A tyrosine on a β-strand, flanked by a phenylalanine and a tryptophan, gave the binding site its aromatic character. The target was a bacterial (2Fe-2S) ferredoxin domain-containing protein, and its partner was a 79-residue minibinder. All structures and binding outcomes described here were computed, not measured.

Target sequence: MEIDAELEAAARAAGVGRGEKHIFLCADASKPKCCDPAIGLQSWDFLKRRLGELGKEAPLILRTKADCLRVCIRGPVAVVYPDGVWYHSCTPEVLDRVVTEHLLGGSPVEEFRIRA

Starting binder: SASDVYIDVGLMIQLLEGIRRGDKDAAEEFRRYADDKYEKVIEALENNEEDDEENEEIKSHLRGLLTMKSTYKRLVRAQ

Predicted starting complex, target first:
């Protein structure tokens, strides 16, 4: 049915399915809430590059740059869906661990996880 | 315009947290916001056939919106 195809496209875009996740990073320079905009942009540029290196055989991992995730401490801040896992201090080094251990490996990086 | 297709992910996440706590006003606000933004994003994509880079940014916002809507649907079914 045509409705099923639209639902499947929406679920795939949302990262629902085996190995698919969506990371949102607070990095939009227009409203710097959680860190210096230059630091946020550096982390965003790293994340784009790091996910781009995975190739087509890797699980689909979606990324969105957000201007404010409404958590304004120890930025850059990120959140991963559908898991609902939040991270603080998302420098390129931390993001590399998040990609490797959590997004690809399935194990949240507890050291930088925000518990709410 | 750009503000019309901008998706305030932080707001949507706050509303989802309210929904988890059983706040029915948060559920209604989420739905109104998401429906309004979905309409504007689709209209922007239909009207902007010529600029591939701008369309990719609009599509990135759409993907974020769809992830939030998918999360909303799961939370509402669990309630």
């Amino acid at each position: 049915m045509e409705i099923d195809a639209e639902l499947e496209a929406a679920a795939r875009a949302a990262g629902v399915g085996r190995g698919e996740k969506h990371i949102f990073l607070c990095a939009d320079a227009s409203k710097p809430k959680c860190c210096d905009p230059a630091i946020g942009l550096q982390s965003w540029d790293f994340l784009k590059r790091r996910l781009g290196e995975l190739g087509k055989e890797a699980p689909l991992i979606l990324r969105t740059k957000a201007d404010c995730l409404r958590v304004c401490i120890r930025g850059p801040v990120a959140v991963v869906y559908p898991d609902g896992v939040w991270y603080h201090s998302c420098t390129p080094e931390v993001l590399d661990r998040v990609v490797t251990e959590h997004l690809l490996g399935g194990s949240p990086v507890e050291e930088f996880r925000i518990r709410a | 315009s750009a503000s019309d297709v901008y998706i305030d992910v932080g707001l949507m996440i706050q509303l989802l947290e309210g929904i988890r706590r059983g706040d029915k006003d948060a559920a209604e606000e989420f739905r109104r916001y998401a429906d309004d933004k979905y309409e504007k994003v689709i209209e922007a994509l239909e009207n902007n056939e010529e600029d591939d880079e701008e369309n990719e940014e609009i599509k990135s916002h759409l993907r974020g919106l769809l992830t939030m809507k998918s999360t909303y649907k799961r939370l509402v079914r669990a309630q």

The binder faced the target mainly with helices 1 and 3. Each mutant was made from, and compared with, the best design so far, called the baseline.

## Mutant 1: Arg20Tyr

Binder Arg20, in helix 1, had no lasting contact with the target. Substituting tyrosine left predicted affinity about as it was, and the baseline stood. The tyrosine found no steady partner either, which probably explained the indifference.

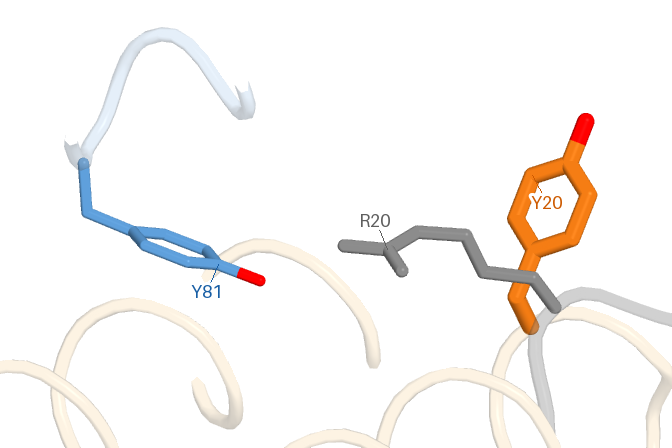
Arg20Tyr near target Tyr81, with the old side chain in gray, the new one in orange and the target in blue. In every panel, a dashed line is a polar contact in that particular model; a bond that most other predictions lack is treated as absent in the text.

## Mutant 2: Tyr6Asn and Gly64Leu

Binder Tyr6, in a loop, hydrogen-bonded to target Asp67, while Gly64 in helix 3 grazed target His22, Phe24 and Thr64. Together the substitutions had little effect on modelled binding and were not kept. Asn6 lost the contact, Leu64 met target Thr64, and the binder shifted, bringing more of helix 1 against target Phe24 and Tyr81. Gains and losses may have cancelled.

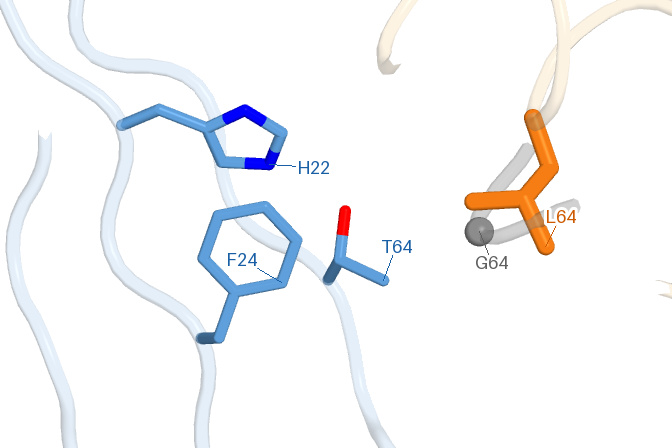
Gly64Leu beside target His22, Phe24 and Thr64.

## Mutant 3: Leu11Val and Lys73Glu

Binder Leu11 in helix 1 brushed target Arg70, and Lys73 in helix 3 brushed target Leu7. If both substitutions were made, binding was expected to be poorer, so neither was kept. Val11 retained the faint contact, Glu73 had none, and the binder moved. These small differences did not identify a cause.

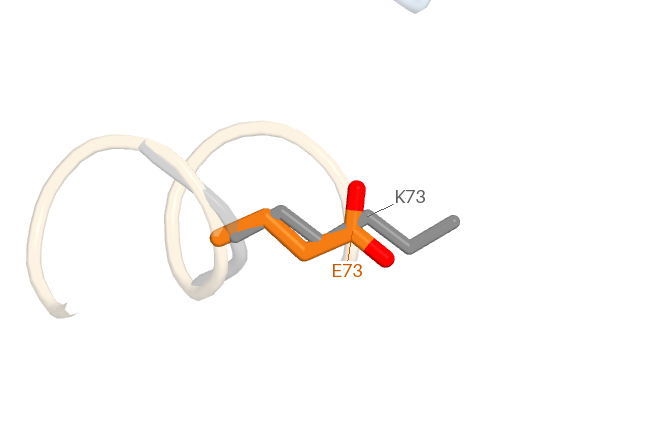
Lys73Glu, with the old binder overlaid on the new pose and no target residue near enough to draw.

## Mutant 4: Leu11Gln and Thr67Phe

Binder Leu11 lay at the fringe of target Arg70, whereas Thr67 in helix 3 hydrogen-bonded to target His22 and rested against Phe24. The model suggested lower affinity than before, and the baseline stayed. Gln11 remained peripheral, while Phe67 lost the hydrogen bond and lay against target Val16, His22 and Leu62. A small hydroxyl-bearing residue may suit the histidine better, although either substitution could have been responsible.

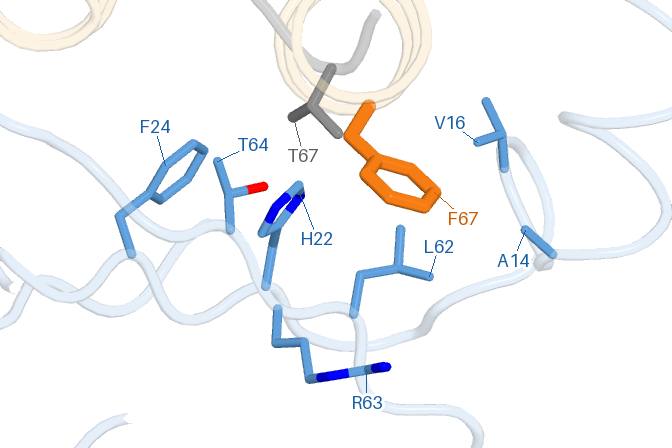
Thr67Phe among target Val16, His22, Phe24 and Leu62.

## Mutant 5: Gly64Tyr

Binder Gly64, which skimmed target His22, Phe24 and Thr64, became tyrosine. The prediction was that binding went sharply down, and the mutant was discarded. Tyr64 pressed against target Thr64, and the displaced binder lost packing at target Ala10, Asp67 and Leu69. Since leucine had been tolerated in mutant 2, the large, rigid ring was the likely difficulty.

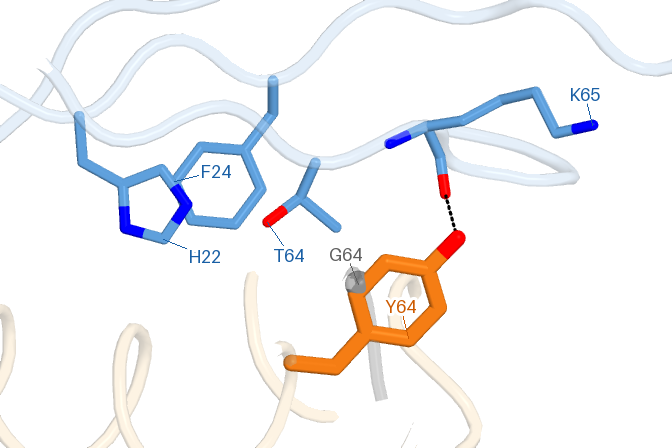
Gly64Tyr beside target His22, Phe24, Thr64 and Lys65.

## Mutant 6: Gly64Asn

The same binder glycine, facing the same target strands, next became asparagine. Against the baseline, this roughly tied on predicted binding and was not adopted. Asn64 also reached target Thr64, and the binder's Ile13 settled against target Phe24 and Val79. The position apparently had room for a side chain of moderate size.

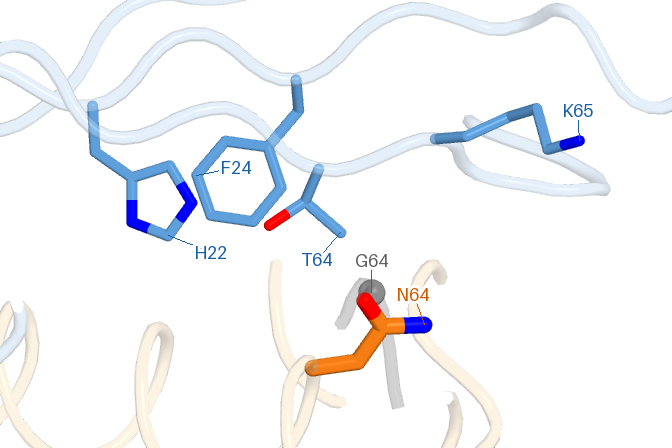
Gly64Asn beside target His22, Phe24, Thr64 and Lys65.

## Mutant 7: Leu11Tyr

Binder Leu11, in glancing contact with target Arg70, was now substituted alone. Tyrosine weakened predicted affinity, so leucine stayed. Tyr11 scarcely reached the arginine, yet the binder shifted and lost packing at target Asp67 and Leu69. Leucine may have helped to position helix 1, though its direct contacts offered no explanation.

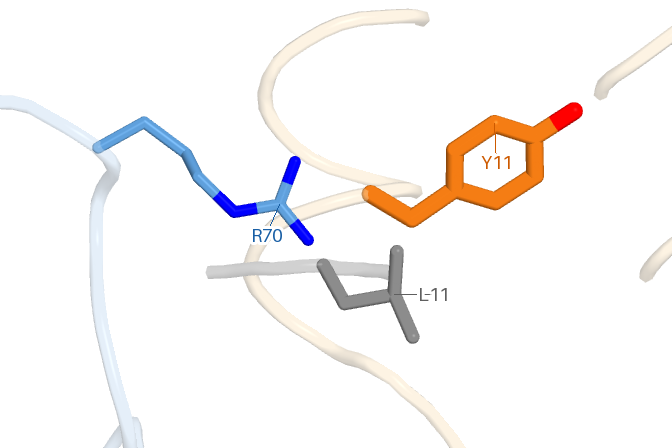
Leu11Tyr near target Arg70.

## Mutant 8: Ser60Tyr

Binder Ser60, in helix 3, lightly touched target Arg63 and Thr64. Tyrosine weakened modelled binding and was rejected. The ring found no stable partner, and as the binder moved, its Thr67 lost the bond to target His22 and the contact with Phe24. Tyrosine was probably too bulky for this close approach.

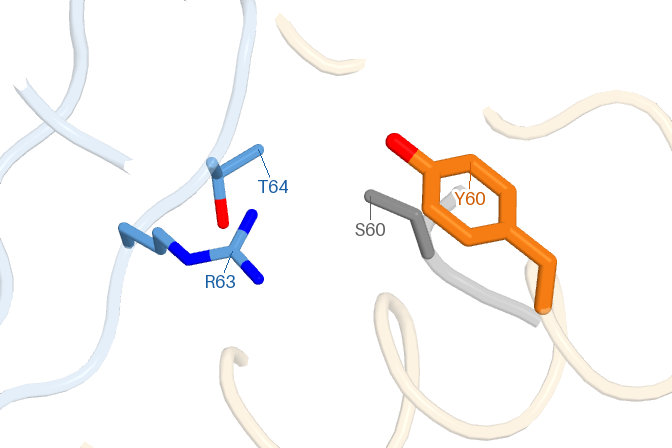
Ser60Tyr near target Arg63 and Thr64.

## Mutant 9: Met68Val

Binder Met68, in helix 3, spanned target Phe24 and Tyr81. If valine took its place, binding was predicted to be comparable, and the baseline was unchanged. The shorter Val68 reached only Phe24, but binder Ile13 gained contacts with target Phe24 and Leu69. Hydrophobic repacking may have compensated for the lost reach.

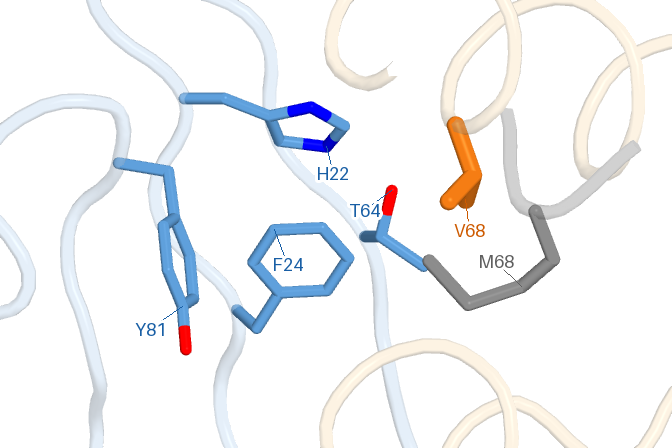
Met68Val with target His22, Phe24, Thr64 and Tyr81.

## Mutant 10: Arg20Val and Thr67Glu

Binder Arg20 lacked a steady partner, while Thr67 engaged target His22 and Phe24. The model put affinity lower than before, and both substitutions were dropped. Val20 reached target Tyr81, but Glu67 abandoned the threonine's partners for target Val16 and Leu62. Loss of the histidine bond was again a plausible cause, though not an isolated one.

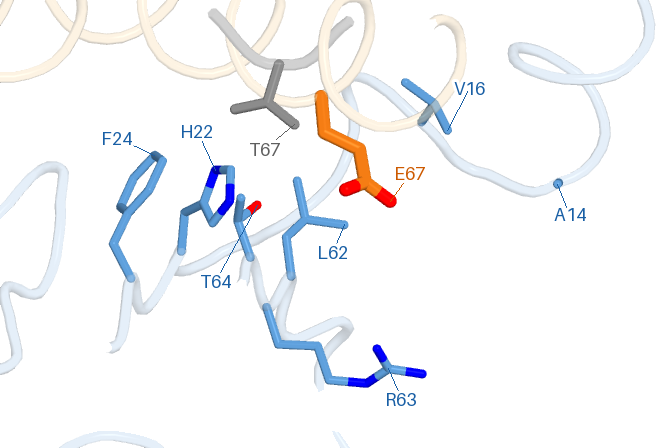
Thr67Glu among target Val16, His22, Phe24 and Leu62.

## Mutant 11: Arg63Trp and Arg74Ile

In binder helix 3, Arg63 grazed target His22 and Leu62, and Arg74 grazed target Pro82. The computed verdict on the pair was that binding went down, leaving the baseline in place. Trp63 lay against target Ala10, Ala11 and Ala14, and Ile74 against target Gly19, Glu20 and Pro82. These contacts perhaps came at too high a price, since the binder shifted and gave up packing at target Asp67 and Leu69.

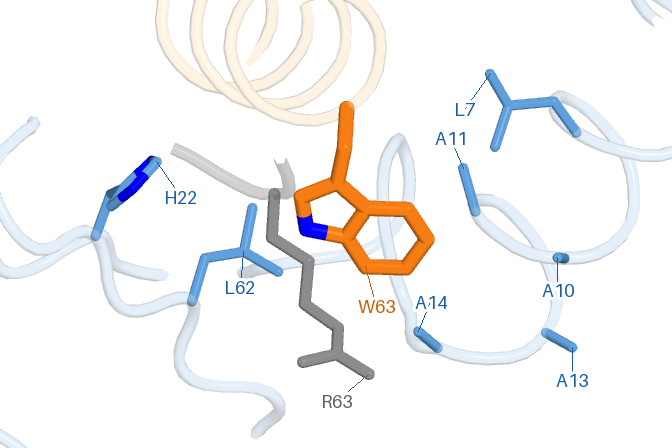
Arg63Trp with target Ala10, Ala11, Ala14, His22 and Leu62.

## Mutant 12: Ile13Tyr and Gly64Leu

Binder Ile13, in helix 1, nestled against target Tyr81 and Trp86, while Gly64 skimmed target His22, Phe24 and Thr64. Against the baseline, the pair lost heavily on predicted binding and was discarded. The binder could not be placed reliably, so no new contacts could be read. Because Leu64 had been tolerated earlier, suspicion fell on the large, more polar Tyr13.

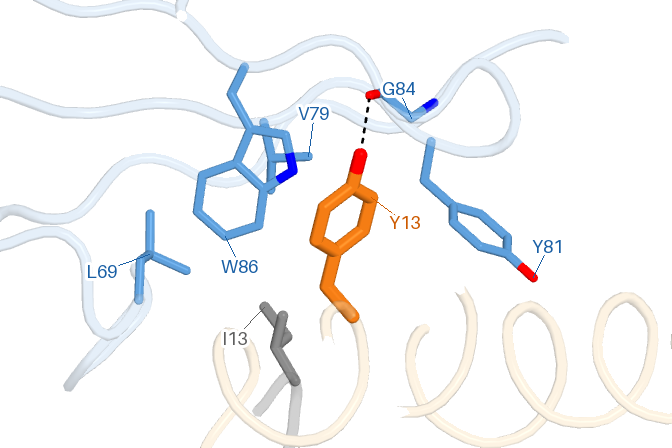
Ile13Tyr with target Leu69, Val79, Tyr81 and Trp86.

## Mutant 13: Ser70Arg and Thr71Glu

In binder helix 3, Ser70 just reached target Val16, and Thr71 leaned on target Tyr81. The substitutions improved predicted affinity, and this mutant became the baseline. Binder Arg70 brushed target Val16 and Gly17, Glu71 touched both target Tyr81 and Pro82, and binder Tyr6 gained a hydrogen bond to the backbone of target Asp67. Longer side chains may have covered this edge better, but neither could be credited alone.

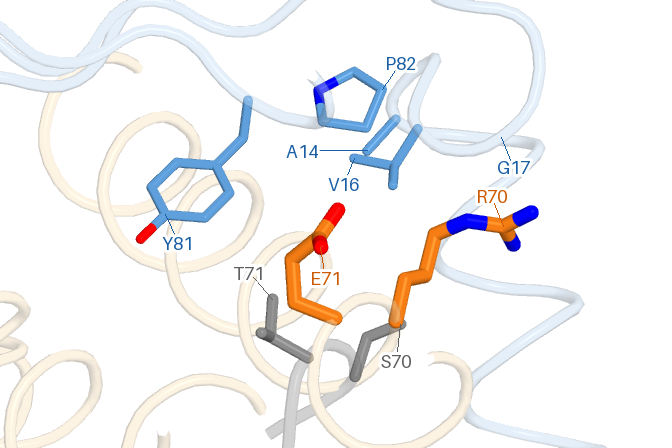
Ser70Arg and Thr71Glu with target Val16, Gly17, Tyr81 and Pro82.

## Mutant 14: Glu56Lys and Glu71Asp

Binder Glu56, in helix 3, had no persistent contact, while Glu71 lay along target Tyr81 and Pro82. The substitutions greatly weakened modelled binding and were rejected. Lys56 found no partner, Asp71 traded the packing for a hydrogen bond to target His22, and the shifted binder lost the bond from its Gln14 to target Arg70. Shorter reach at position 71, charge reversal at position 56, or both may have been to blame.

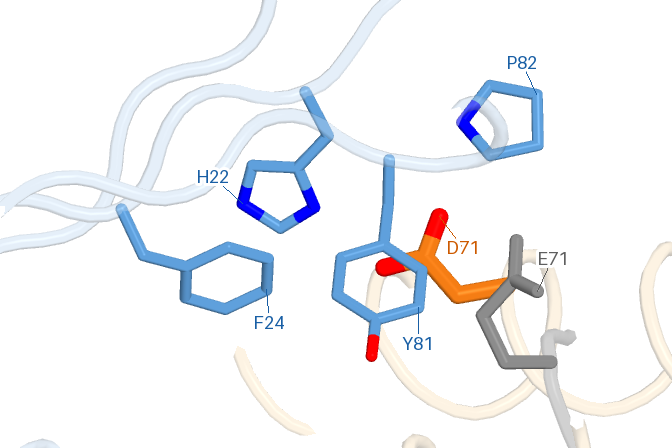
Glu71Asp with target His22, Phe24, Tyr81 and Pro82.

## Mutant 15: Ile13Met and Glu71Leu

Binder Ile13 touched target Tyr81 and Trp86, and Glu71 touched target Tyr81 and Pro82. With both substitutions made, binding was expected to be poorer, so the baseline held. Met13 kept both aromatic partners, while Leu71 lost the proline. That loss, or the greater flexibility of methionine, could have accounted for the decline.

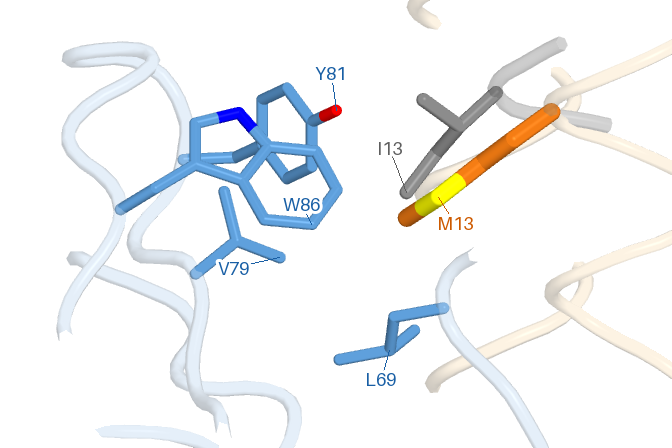
Ile13Met with target Leu69, Val79, Tyr81 and Trp86.

## Mutant 16: Arg63Leu

In this baseline, binder Arg63 hydrogen-bonded to the backbone of target Ala14 and rested on target Val16. The model suggested that leucine left affinity higher than before, and the substitution was carried forward. Leu63 only grazed target His22 and Leu62. Elsewhere, binder Tyr6 released target Asp67, but Val9 gained target Ala66, and His61 engaged target Thr64 and the Lys65 backbone. The benefit was probably indirect, with helix 3 seating better along the target strand.

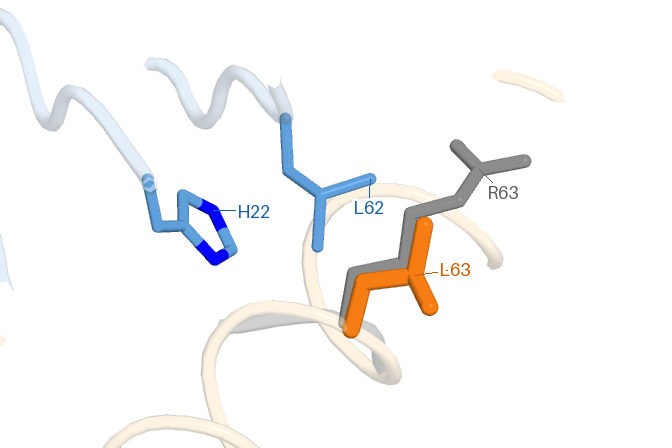
Arg63Leu near target His22 and Leu62, with the old binder overlaid on the new pose.

## Mutant 17: Ile13Trp

Binder Ile13, still lodged against target Tyr81 and Trp86, became tryptophan. The prediction was a steep fall in binding, and isoleucine was retained. Trp13 contacted target Phe24 and Tyr81 but not Trp86, while binder Met68 lost target Tyr81 and His61 lost target Thr64. The large ring probably disturbed the central packing more than new polar contacts with target Lys65 could repay.

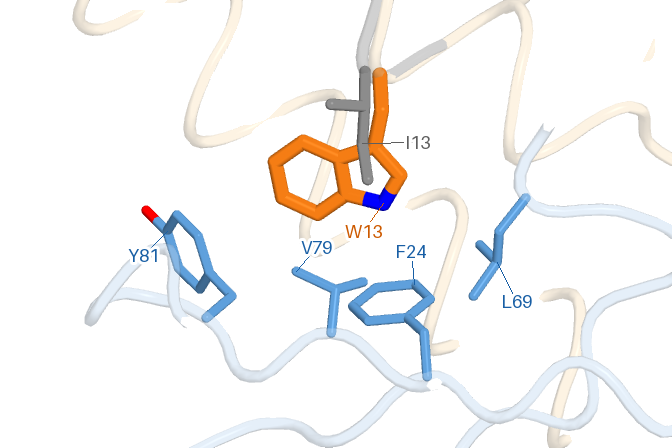
Ile13Trp with target Phe24, Leu69, Val79 and Tyr81, the old binder overlaid on the new pose.

## The best design and its lessons

The best design was mutant 16, which carried Arg63Leu, Ser70Arg and Thr71Glu. It was predicted to bind far better than the starting binder, and its interface was modelled with confidence.

Final binder: SASDVYIDVGLMIQLLEGIRRGDKDAAEEFRRYADDKYEKVIEALENNEEDDEENEEIKSHLLGLLTMKREYKRLVRAQ

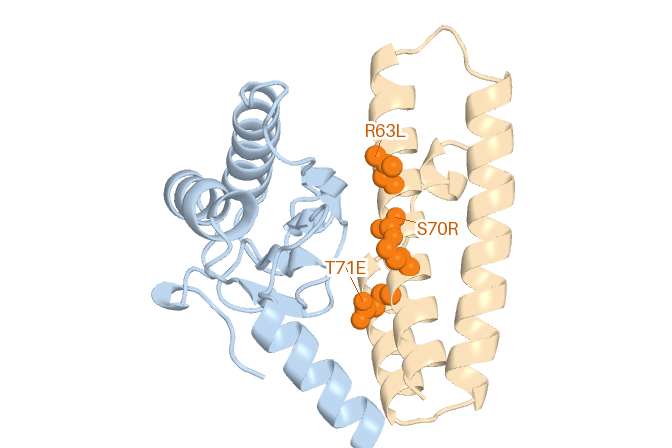
The final complex, with the target in pale blue, the binder in pale orange and the substituted side chains as orange spheres.

The predictions favored aliphatic side chains against the target's aromatic patch. Binder Val9 covered target Phe24, Ala66 and Leu69, Ile13 met target Tyr81 and Trp86, and Met68, where valine was tolerated, bridged target Phe24 and Tyr81. Nearby, the favored binder residues were the small, hydrogen-bonding Thr67 at target His22, leucine rather than arginine at position 63, and the long Arg70 and Glu71, taken as a pair. In the final model, that arginine formed a salt bridge with target Glu20, and the glutamate lay against target Tyr81.

Polar contacts completed the interface, although their contributions were not isolated. Binder Asp8 and Gln14 held target Arg70, Glu56 paired with target Arg63, and binder Gly10, Ser60 and His61 made hydrogen bonds involving backbone atoms with target Cys68, Thr64 and Lys65, respectively.

Above all, the predictions argued against added aromatic bulk. Every mutant with an aromatic ring at binder position 11, 13, 60, 63, 64 or 67 fared worse, with the largest losses at 13 and 64, although the rings at 63 and 67 were never tried alone. The modelled site favored compact side chains wherever the binder's helices passed closest to its strands.